# Mutating a nanobody against the enamine deaminase RidA

The target was the enamine deaminase RidA from Gemmatimonadaceae: MSDRRWTPVFLPPHVPLPAGAYSPAVRAGDFVYVSGQVPRDFRTGALVGETVEEQAQQVMRNLIEVLTAAGASLDDVVSATIYLVNEQDWTSVNNLWTTFFRASYPSRTTVGARLRGVLIEVSAIAYLPER

The starting nanobody, numbered sequentially along its chain, was: QVQLVESGGGLVQPGGSLRLSCAASGFTISTYLMNWYRQVPGQGLEWVTSINEEGTTAYADSVKGRFTVSRDNPKSTVSLQMNSLKPEDTGVYYCMALFIRKSAYAHWGQGTQVTVSS

The predicted pose of the binder on its target:
């Protein structure tokens, strides 16, 4: 019997299970917590894109898919964390970022990090009250 | 029914210019993130530029200052003005419409060839 105060988000059948011991996202009350998205094709696991901008495009597509599975959209994102291998990519990623959002932008942290085989990873929190 | 058709490709000398056009039918581009990608021989697809529904643009570093993307929603077209062309710009250019306000899904064009050589 589960006594958890949160529920996992289940992805559509065409999206394979995560490689590790984590959910793609969880819903806790009015918030959806989205695990870090990497620039890999959900179906094949293959890295998509050679440049940070190309990888960011795939990360954003993956993020949208996970948000959609939770009943949310990019418009519901209130906080995002961007992990970059090369901090000098900040401006290029920021420019692309502005094309995915409108009006006010969510809060954001962008930080340098070592990542396995990818240049960028993005996690997010969405505010999605029951209505 | 949904279709994107690119045009305006061709052979051009280094330093020259071309203007690509992408005509959409069967859907309204006004709510889509519109993108240009290119396929360089022997390499994967390379993102070139994006323009969102509000007209905000982003460019790959390799084309900044040389390429300009624009959209004309009433005419259902997106244009790519390519100036100061280099041999490295040679490839098949694809238009891609990405819906990002709910499920991410994309419509791709058939591509138009751009060849930059003397």

All structures and binding outcomes here were computed, and none was measured in an experiment.

## Trial 1: S103->I

The first mutation was S103->I, in the binder's CDR3, where the serine only grazed the target's I64 and T68.

Predicted affinity declined, and the starting design remained the parent sequence. The variant could not be placed on the target with confidence, so its contacts were unknown. A branched, nonpolar side chain may have fitted this part of the loop less well than a small polar one.

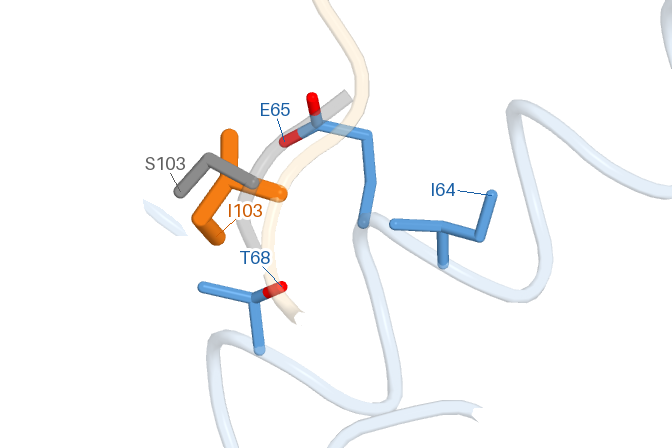
S103->I laid onto the parent's pose near the target's I64, E65 and T68, with the old side chain gray, the new one orange and target residues blue. Each close-up shows one of several predicted models, with close polar atoms joined by dashes; the text goes by what most predictions agree on, which may be fewer bonds.

## Trial 2: E53->S

In CDR2, the binder's E53 formed a salt bridge with R102 in a target loop. E53->S replaced it with a short, neutral residue.

The parent sequence stayed the better predicted binder. No reliable pose emerged for the variant. Serine cannot form a salt bridge, so losing the charge pair was a plausible cause.

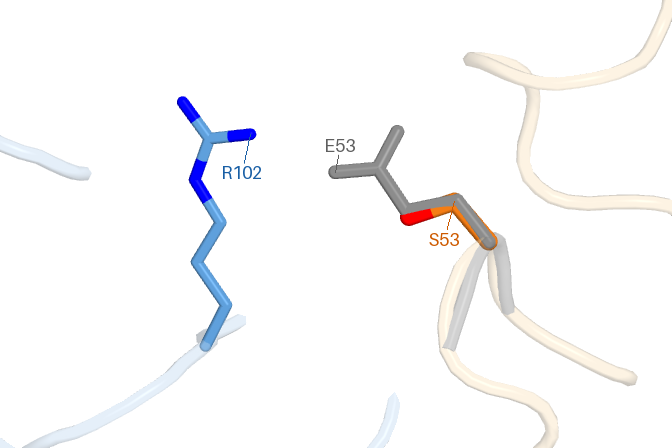
E53->S laid onto the parent's pose, beside the target's R102.

## Trial 3: T28->S and A106->E

This trial combined T28->S in CDR1 with A106->E in CDR3. The threonine had no consistent contact with the target, and the alanine just brushed R61 on a target helix.

The predicted interface was far better, and the double mutant became the parent sequence. The binder's S28 still had no regular partner, and E106 touched R61 only lightly. An acid near that arginine could have supplied electrostatic attraction, but the contacts did not explain so large a gain, and neither mutation was tested alone.

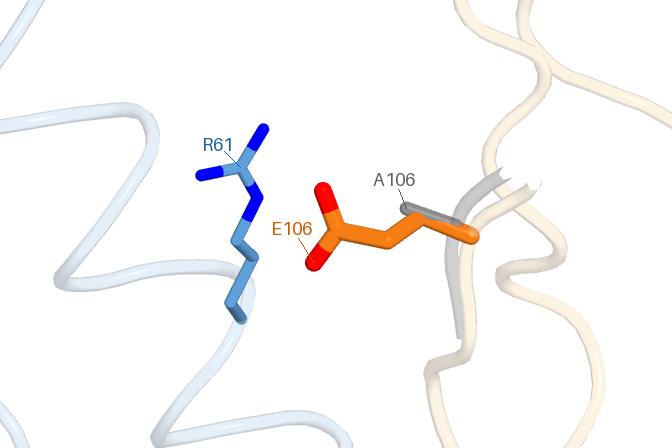
A106->E next to the target's R61.

## Trial 4: A104->L

The binder's A104, in CDR3, rested against the target's I64. A104->L enlarged this nonpolar side chain.

In the model, the mutation appeared to improve binding, and it was carried forward. Leucine lay against both I64 and R61, probably covering more of the helix, since arginine's hydrocarbon stem also offers a packing surface. Elsewhere, the binder's N52 and E54 gained hydrogen bonds to the backbone of the target's F101 and A103, respectively, while the binder's S103 lost a backbone hydrogen bond to the target's T68.

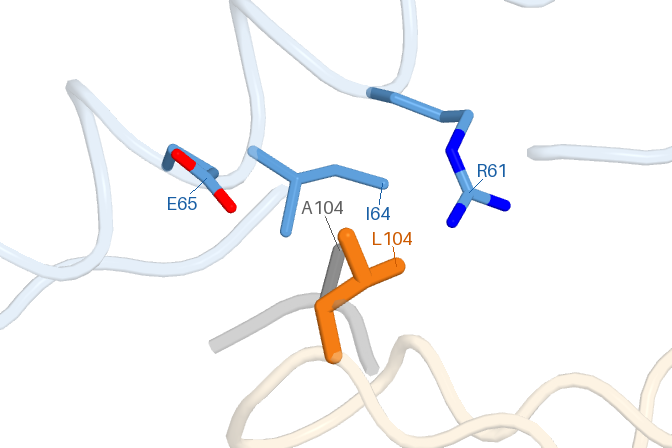
A104->L among the target's R61, I64 and E65.

## Trial 5: E53->D and E106->S

By this point, the binder's E53 and E106 both formed salt bridges, with the target's R102 and R61, respectively. E53->D shortened one acid, and E106->S removed the other.

Predicted association was disfavored relative to the parent sequence, which was kept. D53 still paired with R102, whereas S106 made no lasting contact. The missing bridge to R61 was the more obvious suspect, although the shorter acid at position 53 could also have contributed.

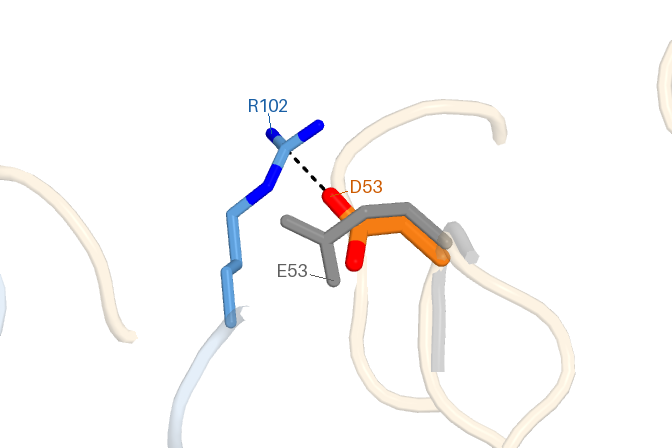
E53->D beside the target's R102.

## Trial 6: N52->L and R101->H

N52->L changed a CDR2 residue that sat against the target's T99 and hydrogen-bonded to the backbone of T98, T99 and F101. R101->H changed a CDR3 arginine that formed a salt bridge with the target's D75, a backbone hydrogen bond with S73 and a hydrogen bond to the backbone of F100. It also leaned on the target's R102 despite their like charges.

Predicted affinity fell sharply, and the pair was discarded. The variant had no dependable pose. Leucine's side chain cannot hydrogen-bond, and histidine is shorter than arginine and mostly neutral, so either mutation could have disrupted these polar contacts.

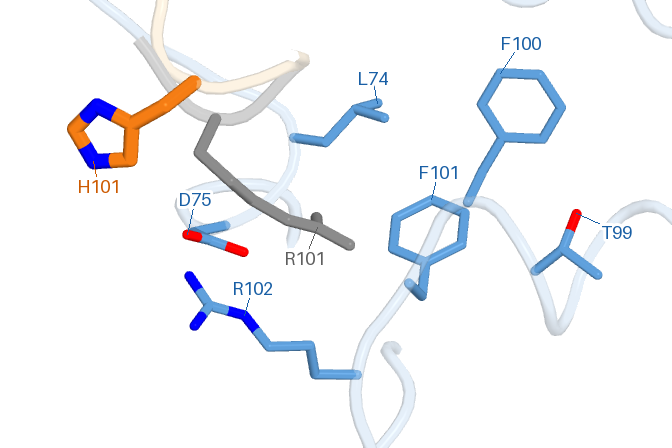
R101->H laid onto the parent's pose, with the target's L74, D75 and T99 through R102.

## Trial 7: R101->K

R101->K kept a positive charge at the binder position that contacted the target's S73, D75, F100 and R102.

The parent sequence remained the stronger binder in the prediction. Lysine preserved the salt bridge to D75 and still sat near the like charge of R102, but the hydrogen bonds to S73 and F100 and the packing against R102 were gone. Charge alone seemed insufficient here: arginine's flat guanidinium group can serve several partners at once.

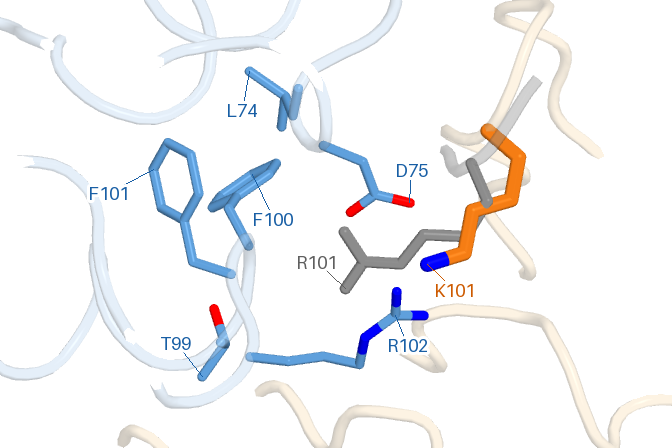
R101->K with the target's L74, D75 and T99 through R102.

## Trial 8: T57->V

The binder's T57, in CDR2, made only glancing contact with the target's N95 and T99. T57->V exchanged its hydroxyl for a methyl group.

The predicted interface was about as good as before, and the parent sequence was retained. Valine skimmed the same residues. With a similar shape and so little contact, the hydroxyl probably mattered little.

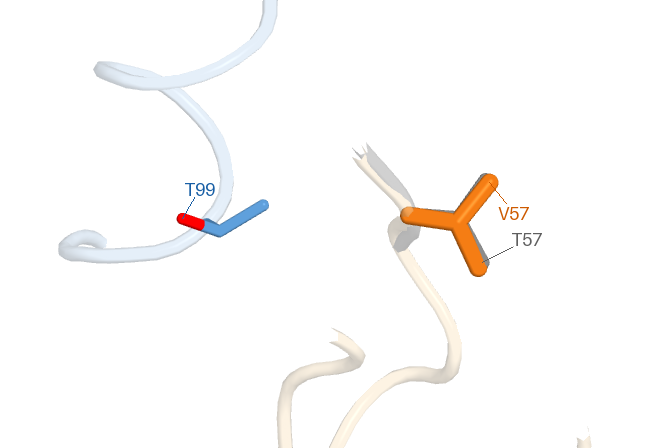
T57->V near the target's T99.

## Trial 9: L98->K

L98->K put a positive charge in CDR3, where the binder's leucine lightly touched the target's R61 and F100.

The model suggested much poorer binding, so the mutation was dropped. Lysine made only faint contact with the target's Q57. The binder also lost the packing of L33 against the target's T99 and a hydrogen bond from its framework Y37 to Q57. A cation probably sat badly between an arginine and an aromatic ring, disturbing nearby contacts.

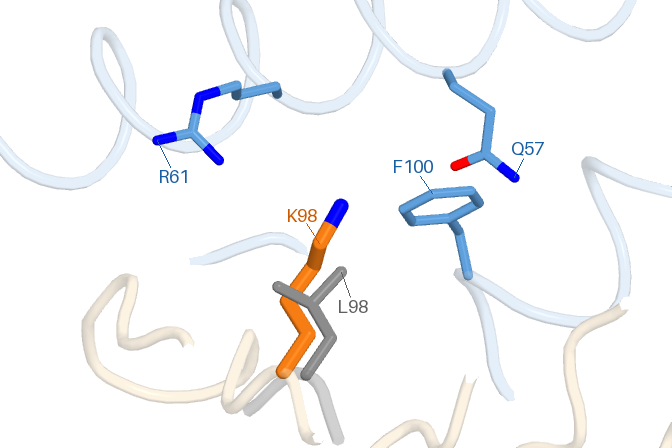
L98->K with the target's Q57, R61 and F100.

## Trial 10: L33->F

In CDR1, the binder's L33 nestled against the target's T99 and F100. L33->F introduced a larger, aromatic side chain.

Predicted association was strongly disfavored, and leucine stayed. Phenylalanine touched the same residues, but the hydrogen bonds from the binder's N52 and E54 to the backbone of the target's F101 and A103 disappeared. The rigid ring may have fitted less well than leucine and shifted CDR2, though the contacts left the size of the drop unclear.

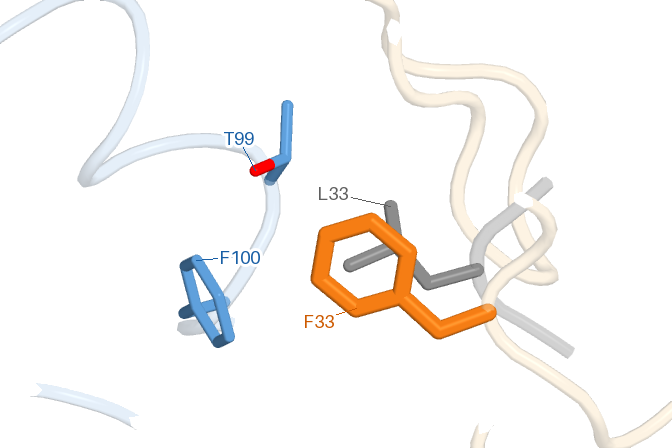
L33->F against the target's T99 and F100.

## Trial 11: L33->T and S103->R

L33->T put a smaller, polar residue where the binder's leucine met the target's T99 and F100. Alongside it, S103->R replaced a serine in marginal contact with the target's T68.

Computed affinity dropped steeply, and neither mutation was kept. The pose was too uncertain to interpret. Threonine may have underfilled the leucine's space, or arginine may have been too bulky for the loop, as isoleucine perhaps had been. This trial could not separate the two.

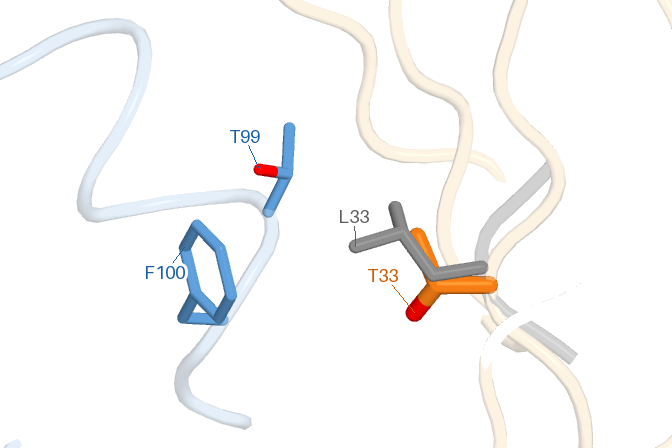
L33->T with the target's T99 and F100.

## Trial 12: L33->F and R101->K

L33->F and R101->K were next made together. The binder's leucine had contacted the target's T99 and F100, and its arginine had contacted S73, D75, F100 and R102.

The parent sequence was by far the better predicted binder and stayed in place. No trustworthy pose was found for the variant. Each mutation had been unfavorable alone, and nothing suggested that one compensated for the other.

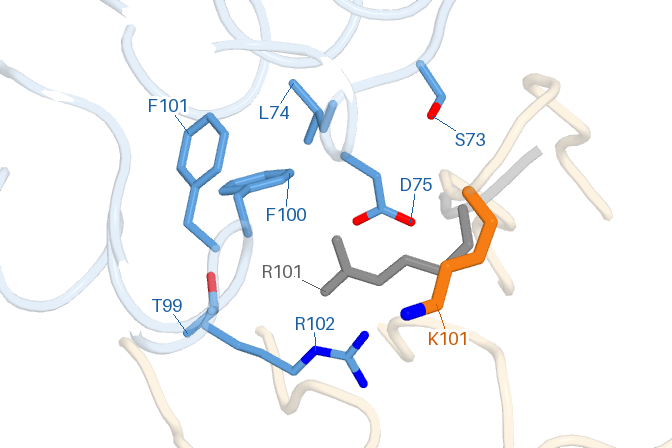
R101->K with the target's S73 through D75 and T99 through R102.

## Trial 13: E53->Y

E53->Y placed an aromatic ring at the CDR2 position whose glutamate formed a salt bridge with the target's R102.

The predicted interface was far worse, and the glutamate was retained. The model gave no convincing placement. Tyrosine can stack against arginine, but like serine it removed the negative charge, and its bulk may have added a further penalty.

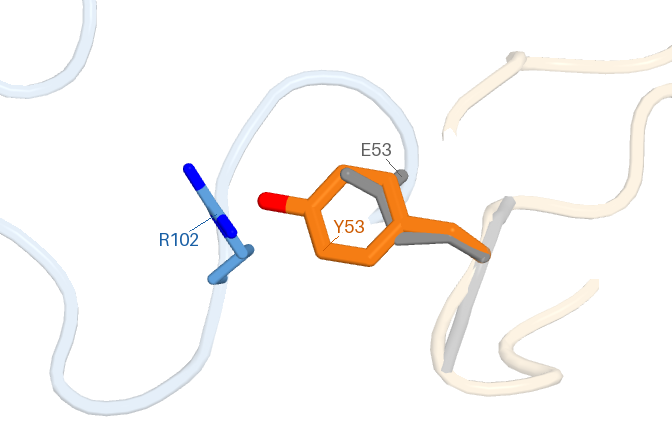
E53->Y laid onto the parent's pose, next to the target's R102.

## Trial 14: Y105->K

The binder's Y105, in CDR3, had no persistent contact with the target. Y105->K swapped it for a flexible, positively charged residue.

Modelled binding improved, and this variant became the parent sequence. Lysine made no consistent contact either, so the contacts did not explain the gain. The hydrogen bonds from the binder's N52 and E54 to the backbone of the target's F101 and A103 were actually lost. They were therefore probably dispensable, and unlikely to account by themselves for the L33->F result.

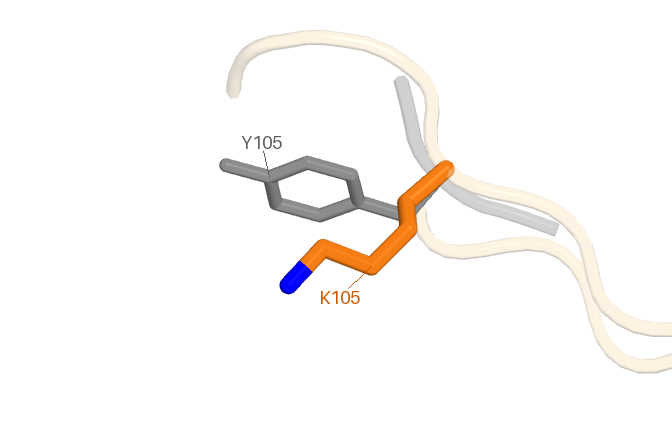
Y105->K, with no target residue close enough to be drawn.

## Trial 15: I100->Y

In CDR3, the binder's I100 was tucked against the target's I64 and F100. I100->Y made this side chain larger and gave it a hydroxyl.

Predicted association was much less favorable, and isoleucine was kept. Tyrosine still met I64 and F100, reached the target's L74 and hydrogen-bonded to the backbone of T99. However, the binder's neighboring R101 lost its hydrogen bond to the backbone of the target's F100. The ring may have crowded the site, costing more than its added contacts returned.

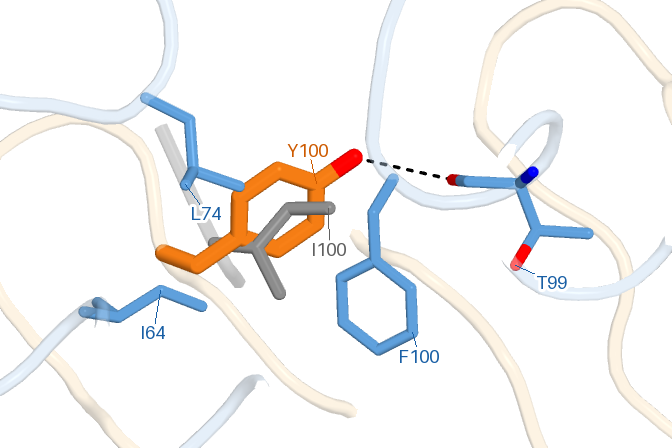
I100->Y among the target's I64, L74, T99 and F100.

## Trial 16: E54->D

The binder's E54, in CDR2, lay against the target's R102. E54->D kept the charge but shortened the side chain by one carbon.

Predicted affinity decreased, so the parent sequence was unchanged. Aspartate had no stable contact with the target, and the binder's N52 lost its hydrogen bond to the backbone of the target's T99. Glutamate's extra length seemed necessary to reach R102.

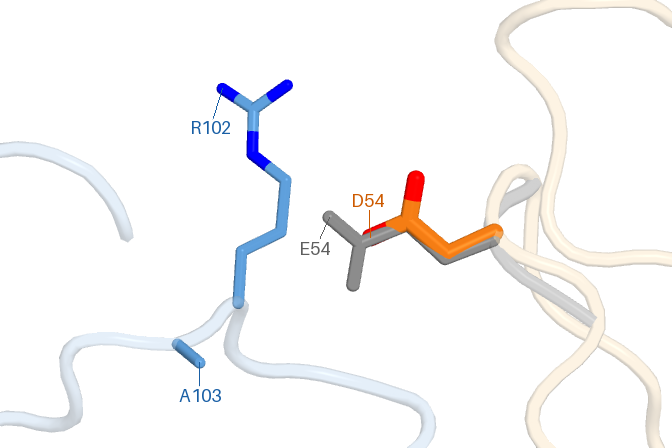
E54->D near the target's R102 and A103.

## Trial 17: L104->Q

L104->Q put a polar residue of similar size where the binder's leucine covered the target's R61 and I64.

The parent sequence was predicted to bind far better, and it was kept. Glutamine held on to I64 but no longer packed against R61, and the binder's E54 lost its packing against the target's R102.

The framework contacts also shifted. The binder's Y37 and W47 gained hydrogen bonds to the target's R61 and Q57, respectively. The target's E54 lost its backbone hydrogen bond with W47 and came near the like charge of the binder's E46. Together with the alanine and leucine results, this suggested that the helix favored nonpolar coverage here.

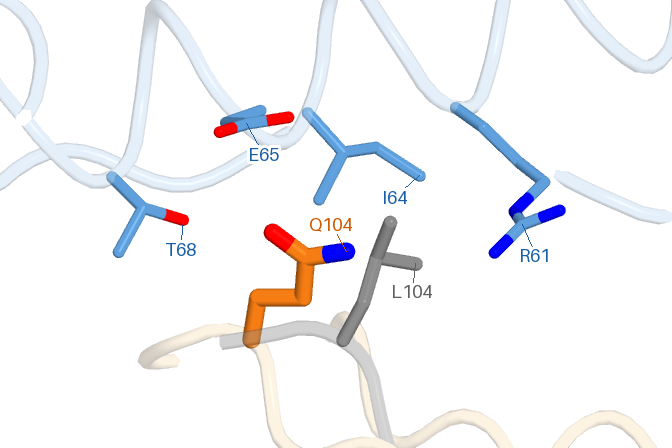
L104->Q with the target's R61, I64, E65 and T68.

## The best design and what the target wants

The best design came from trial 14 and carried T28->S, A104->L, Y105->K and A106->E: QVQLVESGGGLVQPGGSLRLSCAASGFSISTYLMNWYRQVPGQGLEWVTSINEEGTTAYADSVKGRFTVSRDNPKSTVSLQMNSLKPEDTGVYYCMALFIRKSLKEHWGQGTQVTVSS

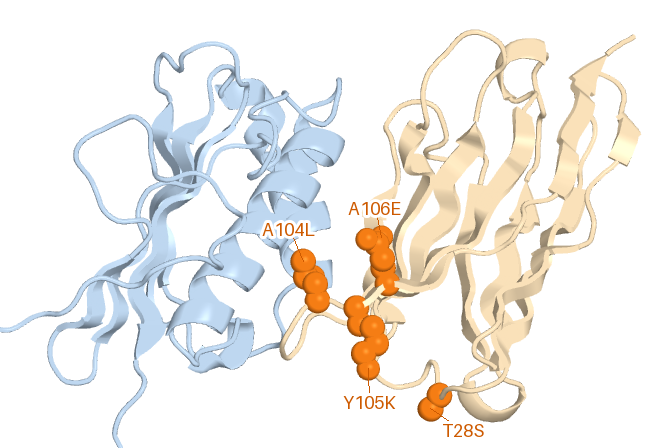
The final complex, with the target pale blue, the binder pale orange and the side chains that differ from the start as orange spheres.

This design had a confidently modelled interface and was predicted to bind far better than the starting nanobody.

The predictions favored aliphatic side chains of the right size: the binder's L33 against the target's F100, I100 against I64 and F100, and L104 against R61 and I64. Around them, they favored the binder's R101 paired with the target's D75, acids at binder positions 53 and 106 facing R102 and R61, and a full-length glutamate at 54. The evidence for E106 came only from double mutants, and the benefit of K105 remained unexplained.

The binder's N52 bonded to the backbone of the target's T98 and T99, but was never mutated alone. Its framework also contributed untested contacts, with W47 lying against the target's E53, E54, Q57 and L96, and Y37 bonding to Q57.

The predictions argued against aromatic rings at binder positions 33 and 100, neutral residues at 53, lysine at 98 or 101, glutamine at 104 and probably bulk at 103. Keeping a charge or adding contacts was not enough when the side chain's length or shape no longer suited its site.